Antibody Fv design against a PD-(D/E)XK nuclease domain-containing protein

The target is a PD-(D/E)XK nuclease domain-containing protein from Negativicutes.

Target sequence: MSRLETMFDELLSGKGQAFSELLGGYLRNLVSVYDTAHKESFYHGFVLGMTALFASDYIIESNRESGYGRFDLAIIPKDVEKAGVIMEFKVADSEADMTDKAKEALQQIEEREYVTEFRRRGIQTVWKYGIAFCGKKVEVVRGQY

Starting Fv, numbered sequentially along each chain: VH: QVQLVQSGAEVKKPGESVKVSCKASGYTSTRMIIHWVRQAPGQGLEWMGWITIANGLAQYNEKFKGRVTITADKSTSTAYMELSSLRSEDTAVYYCARLLRREAYWGQGTTVTVSS VL: DIQMTQSPSSLSASVGDRVTITCKASQNISDRLAWYQQKPGKAPKLLISSASTLQSGVPSRFSGSGSGTDFTLTISSLQPEDFATYFCQQRYEVPFTFGQGTKVEIK

Folding the sequences together gives this model.
């Protein structure tokens, strides 16, 4: 199984820490020539691009594909027996802020009604992830589903 | 691979309730979902609702909400559909099914006849 | 709820005929459509998933096409075992509604 397939399997299994470690590895390996902080849209596009490999079995939705700025990413299975995923991305100004930013991102998921859309489509298991980036570092906080 | 075996035929009077069982055998999973679908004589198929066996979480077609209750016993991999306040138009074959993206498994059907 | 309207409700055909059955959704359902075959006294049998994906063991004379609101099931050369009722089902959102069925009869 490729490292990318493993990362996606971790995400779909609710293993947020394992996902964050693998995603961090990709950032270090694929973005190593750039040592500057990036906007949320960069990280969103990076993660969205990686999920495209699995689009045959999932519907990948971004809240603002047109006029693209930020941040919600939904992975909606075509098989109702598979888990869905909701992600919210934040950029932290420093490593010390990463946990608070991840929690803030998760709180936004909880305050929105995205889970209702999954349930309307018949998806019974949904993992919620607040994800903070700082440079090439990734921190993930998983919510209850 | 998966076999769904339903309880036997039922004859009921208007106003009564019926409870149909559906036992899954063969391959099962922690996220297995059982659908309930009915078909009146000479008519099409009507989706009634479904349940996740492992956690008992059910969703219903609003047409039947208030009269239908879907439950499960995960220790026996069995789903149940109970329809109350029966009317003659509830006469139908009731199917359970596991409907995957690329596979479908159907129970043999349970005939429920509602007559006065 | 998403309404699924099949056409025709019935048709008469001879062995060897090309048969086309349509299914129209009341709103966009992407490719989230299944086709079933049902013979009298039997449970439905899945033929096609995701609008066009042929189920394993289903003869290649069956094909499905469409996306969005308009879907088609085609039997390229009708065989004796194909005389049955055919249903579409949307799997886009709850309740997962069916079309009313198309009965294919011997001419």
């Amino acid at each position: 199984m490729s490292r990318l397939e493993t990362m996606f399997d971790e995400l779909l299994s609710g293993k947020g820490q394992a996902f964050s470690e693998l995603l961090g590895g990709y950032l270090r390996n694929l973005v190593s020539v750039y040592d500057t902080a990036h906007k949320e849209s960069f990280y969103h596009g990076f993660v969205l691009g990686m999920t495209a490999l699995f689009a045959s079995d999932y519907i990948i939705e971004s809240n603002r594909e047109s006029g693209y700025g930020r941040f919600d990413l939904a992975i909606i299975p075509k098989d109702v027996e598979k888990a869905g995923v909701i992600m919210e991305f934040k950029v932290a100004d420093s490593e010390a802020d990463m946990t608070d930013k991840a929690k803030e991102a998760l709180q936004q998921i909880e305050e929105r009604e995205y889970v209702t859309e999954f349930r309307r489509r018949g998806i019974q298991t949904v993992w919620k992830y607040g994800i903070a980036f700082c440079g090439k570092k990734v921190e993930v906080v998983r919510g209850q589903y | 691979q998966v076999q769904l075996v339903q309880s036997g035929a039922e004859v009921k009077k208007p106003g009564e309730s019926v409870k149909v069982s559906c036992k899954a055998s063969g391959y099962t999973s922690t996220r297995m979902i059982i659908h309930w679908v009915r078909q009146a004589p000479g008519q099409g198929l009507e989706w009634m609702g479904w349940i996740t066996i492992a956690n008992g979480l059910a969703q219903y077609n609003e047409k039947f909400k208030g009269r239908v209750t879907i439950t499960a016993d995960k220790s026996t991999s069995t789903a149940y559909m109970e329809l109350s306040s029966l009317r003659s138009e509830d006469t139908a074959v009731y199917y359970c099914a596991r409907l995957l993206r690329r596979e479908a498994y159907w129970g043999q059907g349970t005939t429920v006849t509602v007559s006065s | 709820d998403i309404q699924m309207t099949q056409s025709p409700s019935s048709l008469s055909a001879s062995v060897g005929d090309r048969v086309t059955i349509t299914c129209k959704a009341s709103q966009n359902i992407s490719d989230r459509l299944a086709w079933y075959q049902q013979k009298p006294g039997k449970a439905p049998k899945l033929l096609i998933s995701s609008a066009s994906t042929l189920q394993s063991g289903v003869p290649s004379r069956f094909s499905g096409s469409g996306s969005g609101t308009d879907f088609t099931l085609t039997i390229s050369s009708l065989q004796p075992e194909d005389f049955a009722t055919y249903f579409c089902q949307q799997r886009y959102e709850v309740p997962f509604t069916f079309g009313q069925g198309t009965k294919v009869e011997i001419k």

All structures and binding effects are computed predictions, not measurements.

1. The first variant combines heavy-chain S29Y/R98K with light-chain E93D. In the starting design, S29 grazes target E81, R98 forms a salt bridge with it, and E93 pairs with target R120. Computed binding goes down sharply, and the start remains the incumbent. The variant cannot be placed reliably on the target. K and D keep the original charges but change their reach, which may matter, as may the added bulk at position 29.

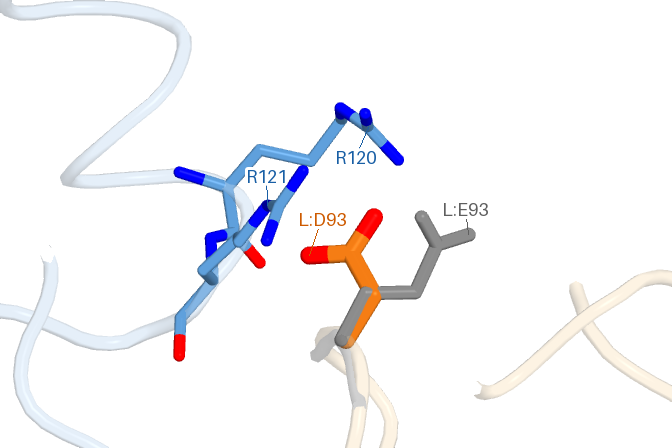
Light-chain E93D laid onto the earlier pose near target R120 and R121, with the old side chain gray, the new one orange and target residues blue. Each close-up shows one of several predicted models, with close polar atoms joined by dashes; the description keeps to bonds found in a majority of the models.

2. Heavy-chain R101W is paired with light-chain R32M. R101 forms a salt bridge with target D57, hydrogen-bonds to the target's S56 backbone and lies against its K78 and D79. R32 touches K78 and bonds to its backbone. The calculation favors this variant, which becomes the incumbent. W101 rests against K78 and D79, and M32 against K78, without the old polar bonds. Removing positive charge near the target lysine may outweigh those losses, though the two replacements are not separated.

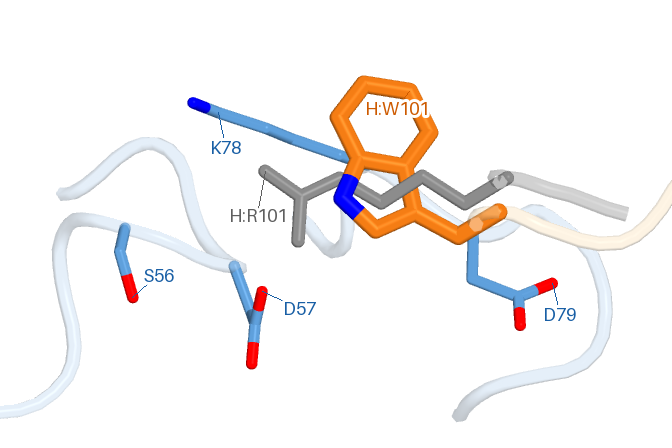
Heavy-chain R101W with target S56, D57, K78 and D79.

3. Next come heavy-chain L57Y and light-chain Y92L. L57 only brushes target Q124, while Y92 lies against target R121 and hydrogen-bonds to it. Computed binding goes down, and neither replacement is kept. Y57 makes fuller contact with Q124, and L92 still touches R121 but loses the hydrogen bond. An aromatic ring may suit the flat guanidinium group of arginine better than a branched aliphatic side chain does.

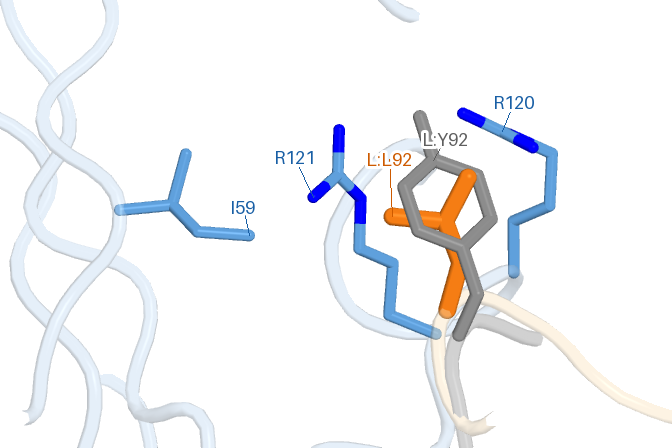
Light-chain Y92L with target I59, R120 and R121.

4. This variant carries heavy-chain T52Y/Q59D and light-chain M32Q. In the incumbent, T52 hydrogen-bonds to target Q124, Q59 lightly touches target R119 and G122, and M32 rests on target K78. It is strongly disfavored by the calculation and is dropped. No dependable binding geometry emerges. A tyrosine could be too large for the place where threonine reaches Q124, but any of the three replacements could be responsible.

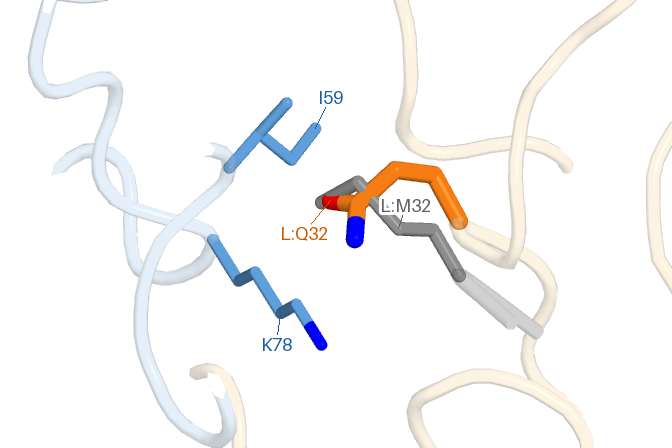
Light-chain M32Q with target I59 and K78.

5. Heavy-chain L100F is combined with light-chain V94G. L100 sits against target E81, and V94 makes a backbone-to-backbone hydrogen bond with target R120. Computed binding falls steeply, so the incumbent stays. The model leaves the position of the Fv uncertain. Glycine can make the same backbone bond in principle, but its flexibility may loosen the loop, and phenylalanine may crowd the space that leucine fills.

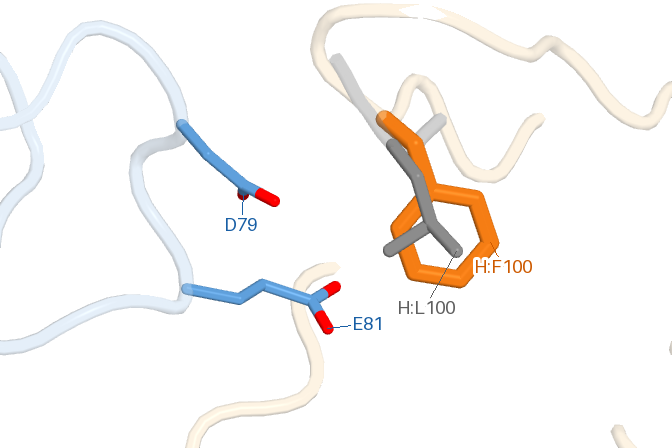
Heavy-chain L100F with target D79 and E81.

6. All three replacements in R31Q/N55S/R98Y are heavy-chain ones. R31 lies against target E81, R98 forms a salt bridge with it, and N55 has no steady target contact. The calculation strongly disfavors the set, which is discarded. There is no trustworthy complex from which to read new contacts. Removing both arginines beside E81 may cost too much attraction, or a ring may fit poorly at position 98.

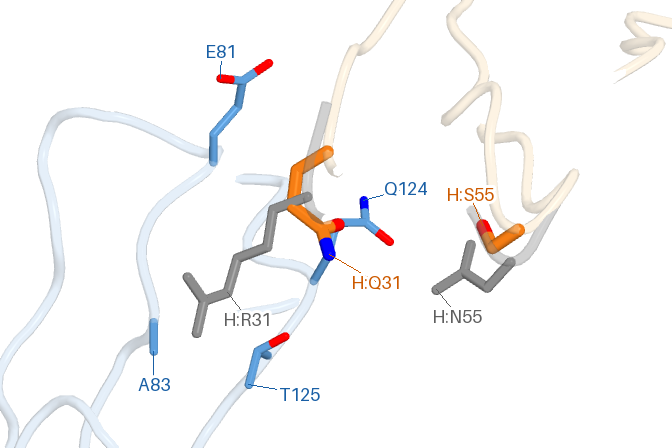
Heavy-chain R31Q/N55S with target E81, A83, Q124 and T125.

7. The light-chain pair S50D/E93Y changes one residue with no steady target contact, S50, and one that rests against target R120, E93. Computed binding goes up, and both replacements enter the incumbent. D50 makes no steady contact either, whereas Y93 lies against target E117, R120 and R121 and hydrogen-bonds to E117. Tyrosine plausibly suits this helical patch by offering a ring to the arginines and a hydroxyl to the glutamate, although a longer-range effect of D50 cannot be excluded.

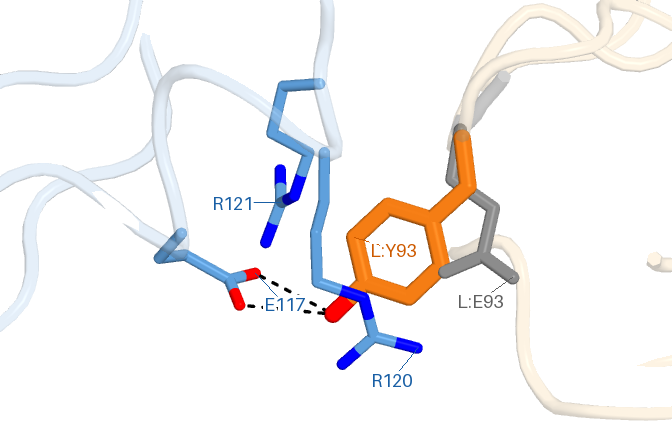
Light-chain E93Y with target E117, R120 and R121.

8. Light-chain Y92R/Y93P replaces two neighboring tyrosines. Y92 touches and hydrogen-bonds to target R121, and Y93 spans target E117, R120 and R121. The variant is disfavored by the calculation, and both tyrosines stay. R92 forms a salt bridge with E117 and bonds to R121 through its backbone, and light-chain M32 gains contact with R121, but P93 touches only R120. The new bonds apparently do not make up for losing two broad rings.

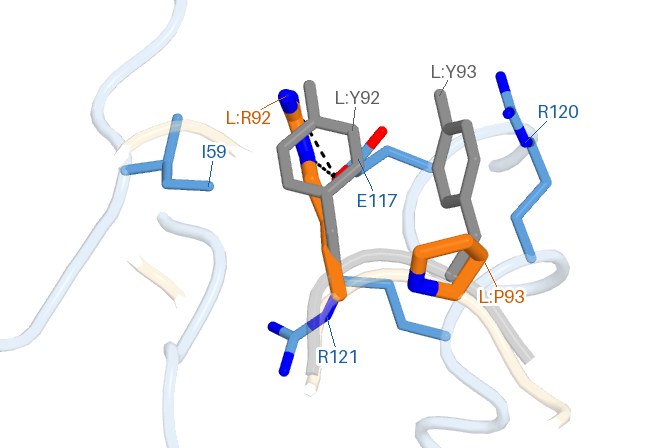
Light-chain Y92R/Y93P with target I59, E117, R120 and R121.

9. Heavy-chain R31G accompanies light-chain Y93D. R31 rests against target E81, while Y93 covers target E117, R120 and R121. A large drop in computed binding leaves the incumbent in place. G31 hardly reaches E81, and D93 exchanges the tyrosine's contacts for a salt bridge with R120. Both positions lose contact surface, and the aspartate also brings negative charge near E117, so a complementary charge for R120 seems insufficient.

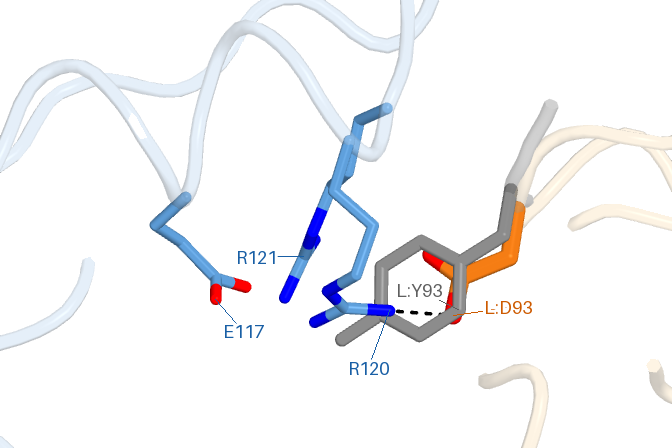
Light-chain Y93D with target E117, R120 and R121.

10. Heavy-chain R31G/I33V and light-chain Y92V shorten three side chains. R31 touches target E81, I33 touches target V80 and E81, and Y92 bonds to target R121. Computed binding goes down, and the variant is set aside. V33 keeps its contact and backbone hydrogen bond with E81 but loses V80, as does light-chain F96. G31 and V92 only skim the target, although light-chain Y93 picks up a hydrogen bond to R121. Thinner packing, including around the hydrophobic V80, is a likely cause.

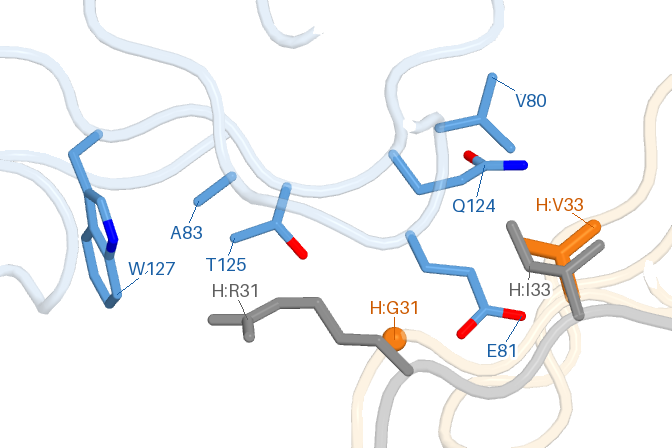
Heavy-chain R31G/I33V with target V80, E81, A83, Q124, T125 and W127.

11. Heavy-chain R98Q/W101Y is joined by light-chain M32R, which restores the starting residue. R98 forms a salt bridge with target E81, W101 lies against target K78 and D79, and M32 touches K78. This combination is favored by the calculation and takes over as the incumbent. Q98 touches and hydrogen-bonds to E81. Y101 stays against K78 and bonds to D79 through its own backbone, while R32 contacts target I59 and K78 and bonds to the K78 backbone. Heavy-chain R31 gains target T125, the salt bridge to K78 passes from light-chain D31 to light-chain D50, and light-chain Y92 loses its hydrogen bond to R121. The gain may reflect a better overall fit around the target loop. Evidently position 98 need not be charged, and arginine is acceptable at position 32 in this setting.

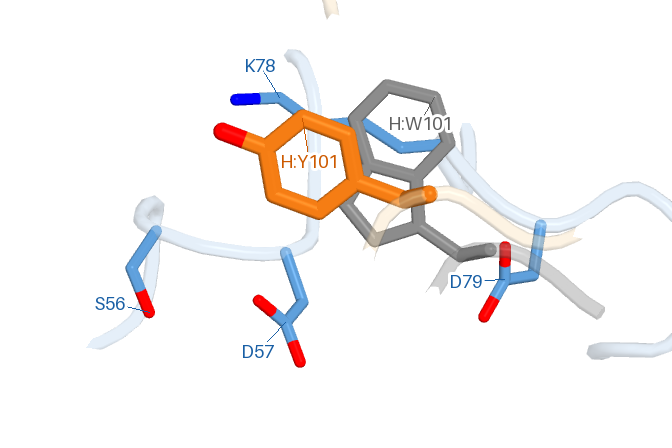
Heavy-chain W101Y with target S56, D57, K78 and D79.

12. Heavy-chain R31P is tested with light-chain Y93I. R31 now contacts target E81 and T125, with a hydrogen bond to T125, and Y93 still spans target E117, R120 and R121. Computed binding goes down a long way, and the incumbent holds. P31 makes only glancing contact with E81, and I93 retains just R120. The Fv shifts on the target, and heavy-chain T52 loses its bond to target Q124. Weakening two separate anchors at once probably allows the movement.

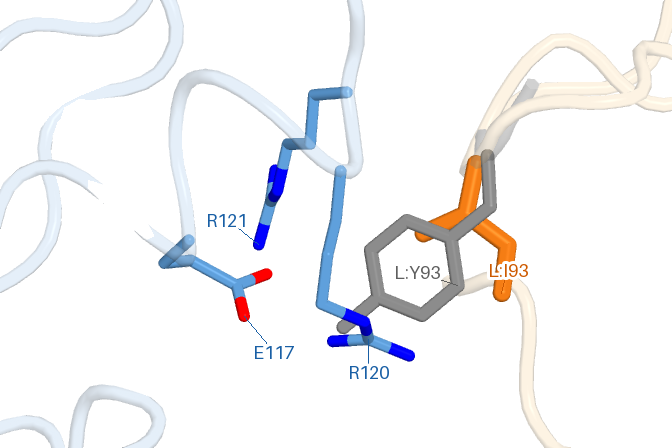
Light-chain Y93I with target E117, R120 and R121.

13. Light-chain Y93I appears again, this time with heavy-chain S29N. S29 grazes target E81, and Y93 holds target E117, R120 and R121. The calculation disfavors the pair, and it is not kept. N29 gains a hydrogen bond to E81, but I93 again touches only R120, and light-chain R32 loses target I59. Isoleucine lacks both ring and hydroxyl, which may explain the decline. The steeper fall in variant 12 suggests that R31P is less well tolerated than S29N.

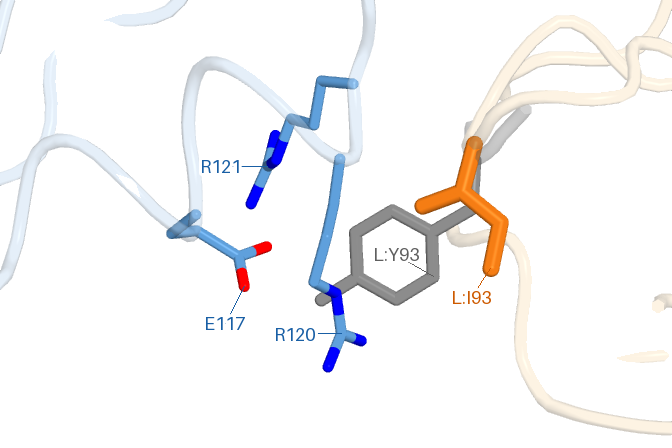
Light-chain Y93I with target E117, R120 and R121.

14. In light-chain R32S/Y92V, the outgoing R32 contacts target I59 and K78, including the K78 backbone, and Y92 lies against target R121. The variant is heavily disfavored by the calculation and goes no further. S32 has no steady contact, and V92 just brushes target R120 and R121. Heavy-chain Y101 trades its backbone bond to target D79 for simple contact, and heavy-chain R31 loses target T125. The shorter side chains seem unable to reach the target, with effects that spread to the other chain.

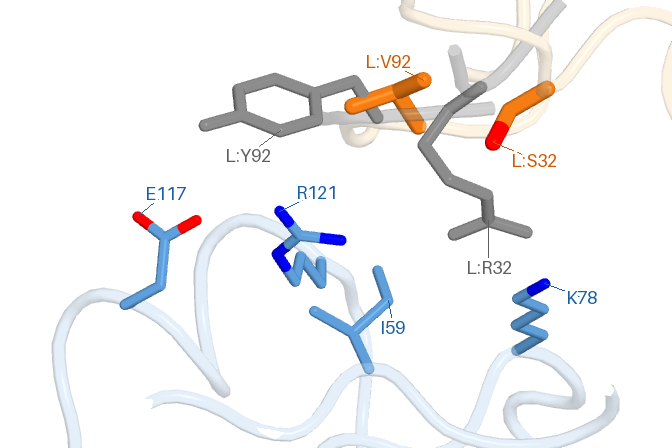
Light-chain R32S/Y92V with target I59, K78, E117 and R121.

15. Heavy-chain Y101H/R102N is combined with light-chain Y93D. Y101 touches target K78 and bonds to target D79, R102 forms a salt bridge with target D57, and Y93 covers target E117, R120 and R121. Computed binding drops markedly, leaving the incumbent unchanged. The prediction settles on no credible arrangement. Losing the charge pair with D57 together with both tyrosines may remove too much support, but the individual costs are unknown.

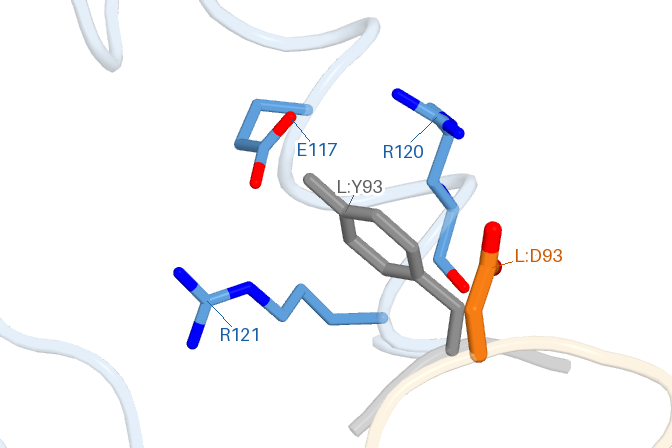
Light-chain Y93D laid onto the earlier pose near target E117, R120 and R121.

16. Heavy-chain S29G comes with light-chain Y93T. S29 lightly touches target E81, while Y93 lies across target E117, R120 and R121. Computed binding goes down, and both replacements are rejected. G29 has no steady contact, heavy-chain Y27 gains a hydrogen bond to E81, and light-chain R32 loses target I59. T93 touches only R120, so its hydroxyl probably sits too close to the backbone to reach E117.

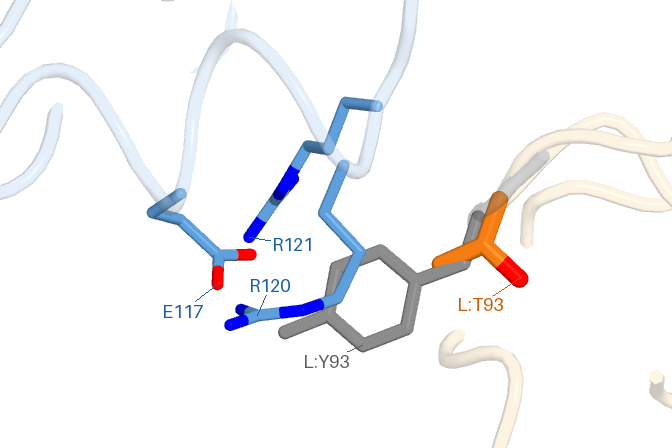
Light-chain Y93T with target E117, R120 and R121.

17. Heavy-chain S29R is paired with light-chain F96T. S29 is at the edge of contact with target E81, and F96 rests against target V80. The calculation disfavors the variant, so the incumbent stands. R29 forms salt bridges with target D79 and E81, and light-chain Y92 regains its bond to target R121. However, T96 has no steady contact, and heavy-chain Q98 no longer lies snugly against E81. Exposed salt bridges may be worth less here than hydrophobic cover for V80.

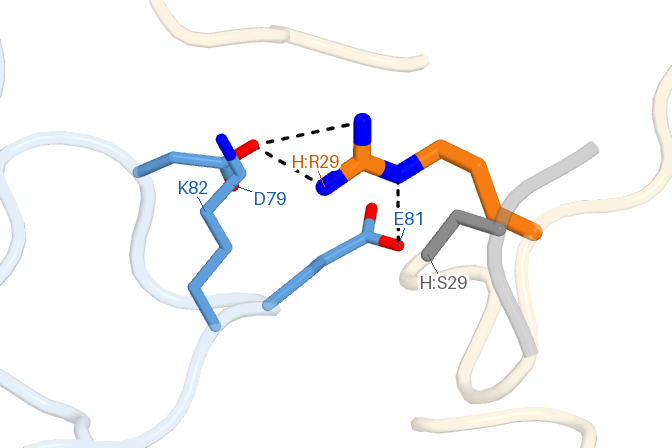
Heavy-chain S29R with target D79, E81 and K82.

The best design overall is variant 11, which has a confidently modelled interface and far better computed binding than the start. It differs from the start by heavy-chain R98Q/R101Y and light-chain S50D/E93Y.

Final Fv: VH: QVQLVQSGAEVKKPGESVKVSCKASGYTSTRMIIHWVRQAPGQGLEWMGWITIANGLAQYNEKFKGRVTITADKSTSTAYMELSSLRSEDTAVYYCAQLLYREAYWGQGTTVTVSS VL: DIQMTQSPSSLSASVGDRVTITCKASQNISDRLAWYQQKPGKAPKLLISDASTLQSGVPSRFSGSGSGTDFTLTISSLQPEDFATYFCQQRYYVPFTFGQGTKVEIK

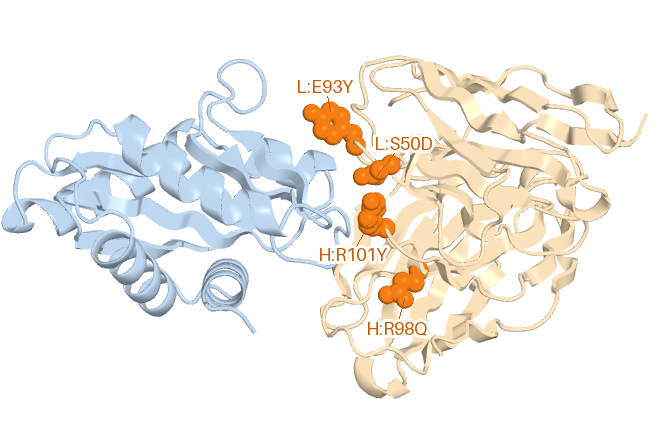
The final complex, with the target pale blue, the Fv pale orange and side chains that differ from the start as orange spheres.

The predictions favor a binder that holds both the target's K78–E81 loop and its E117–R121 helical patch. Target K78 takes an aromatic ring at heavy-chain 101, a long side chain at light-chain 32 and a counter-charge from light-chain D50. Target V80 is covered by hydrophobic heavy-chain I33 and W50 and light-chain F96. Target E81 is surrounded by heavy-chain R31, I33, L100 and the neutral hydrogen-bond donor Q98. On the helix, the calculation favors tyrosines at light-chain 92 and 93, beside the backbone bond from light-chain V94 to target R120. Heavy-chain R102, T52 and R31 add polar links to target D57, Q124 and T125, respectively.

The predictions argue against small residues at heavy-chain 31 or light-chain 32, non-aromatic residues at light-chain 92, 93 or 96, and giving up broad contact for extra salt bridges. Every variant changes several residues, so these preferences are inferences, best supported where a pattern recurs, as at light-chain 92 and 93.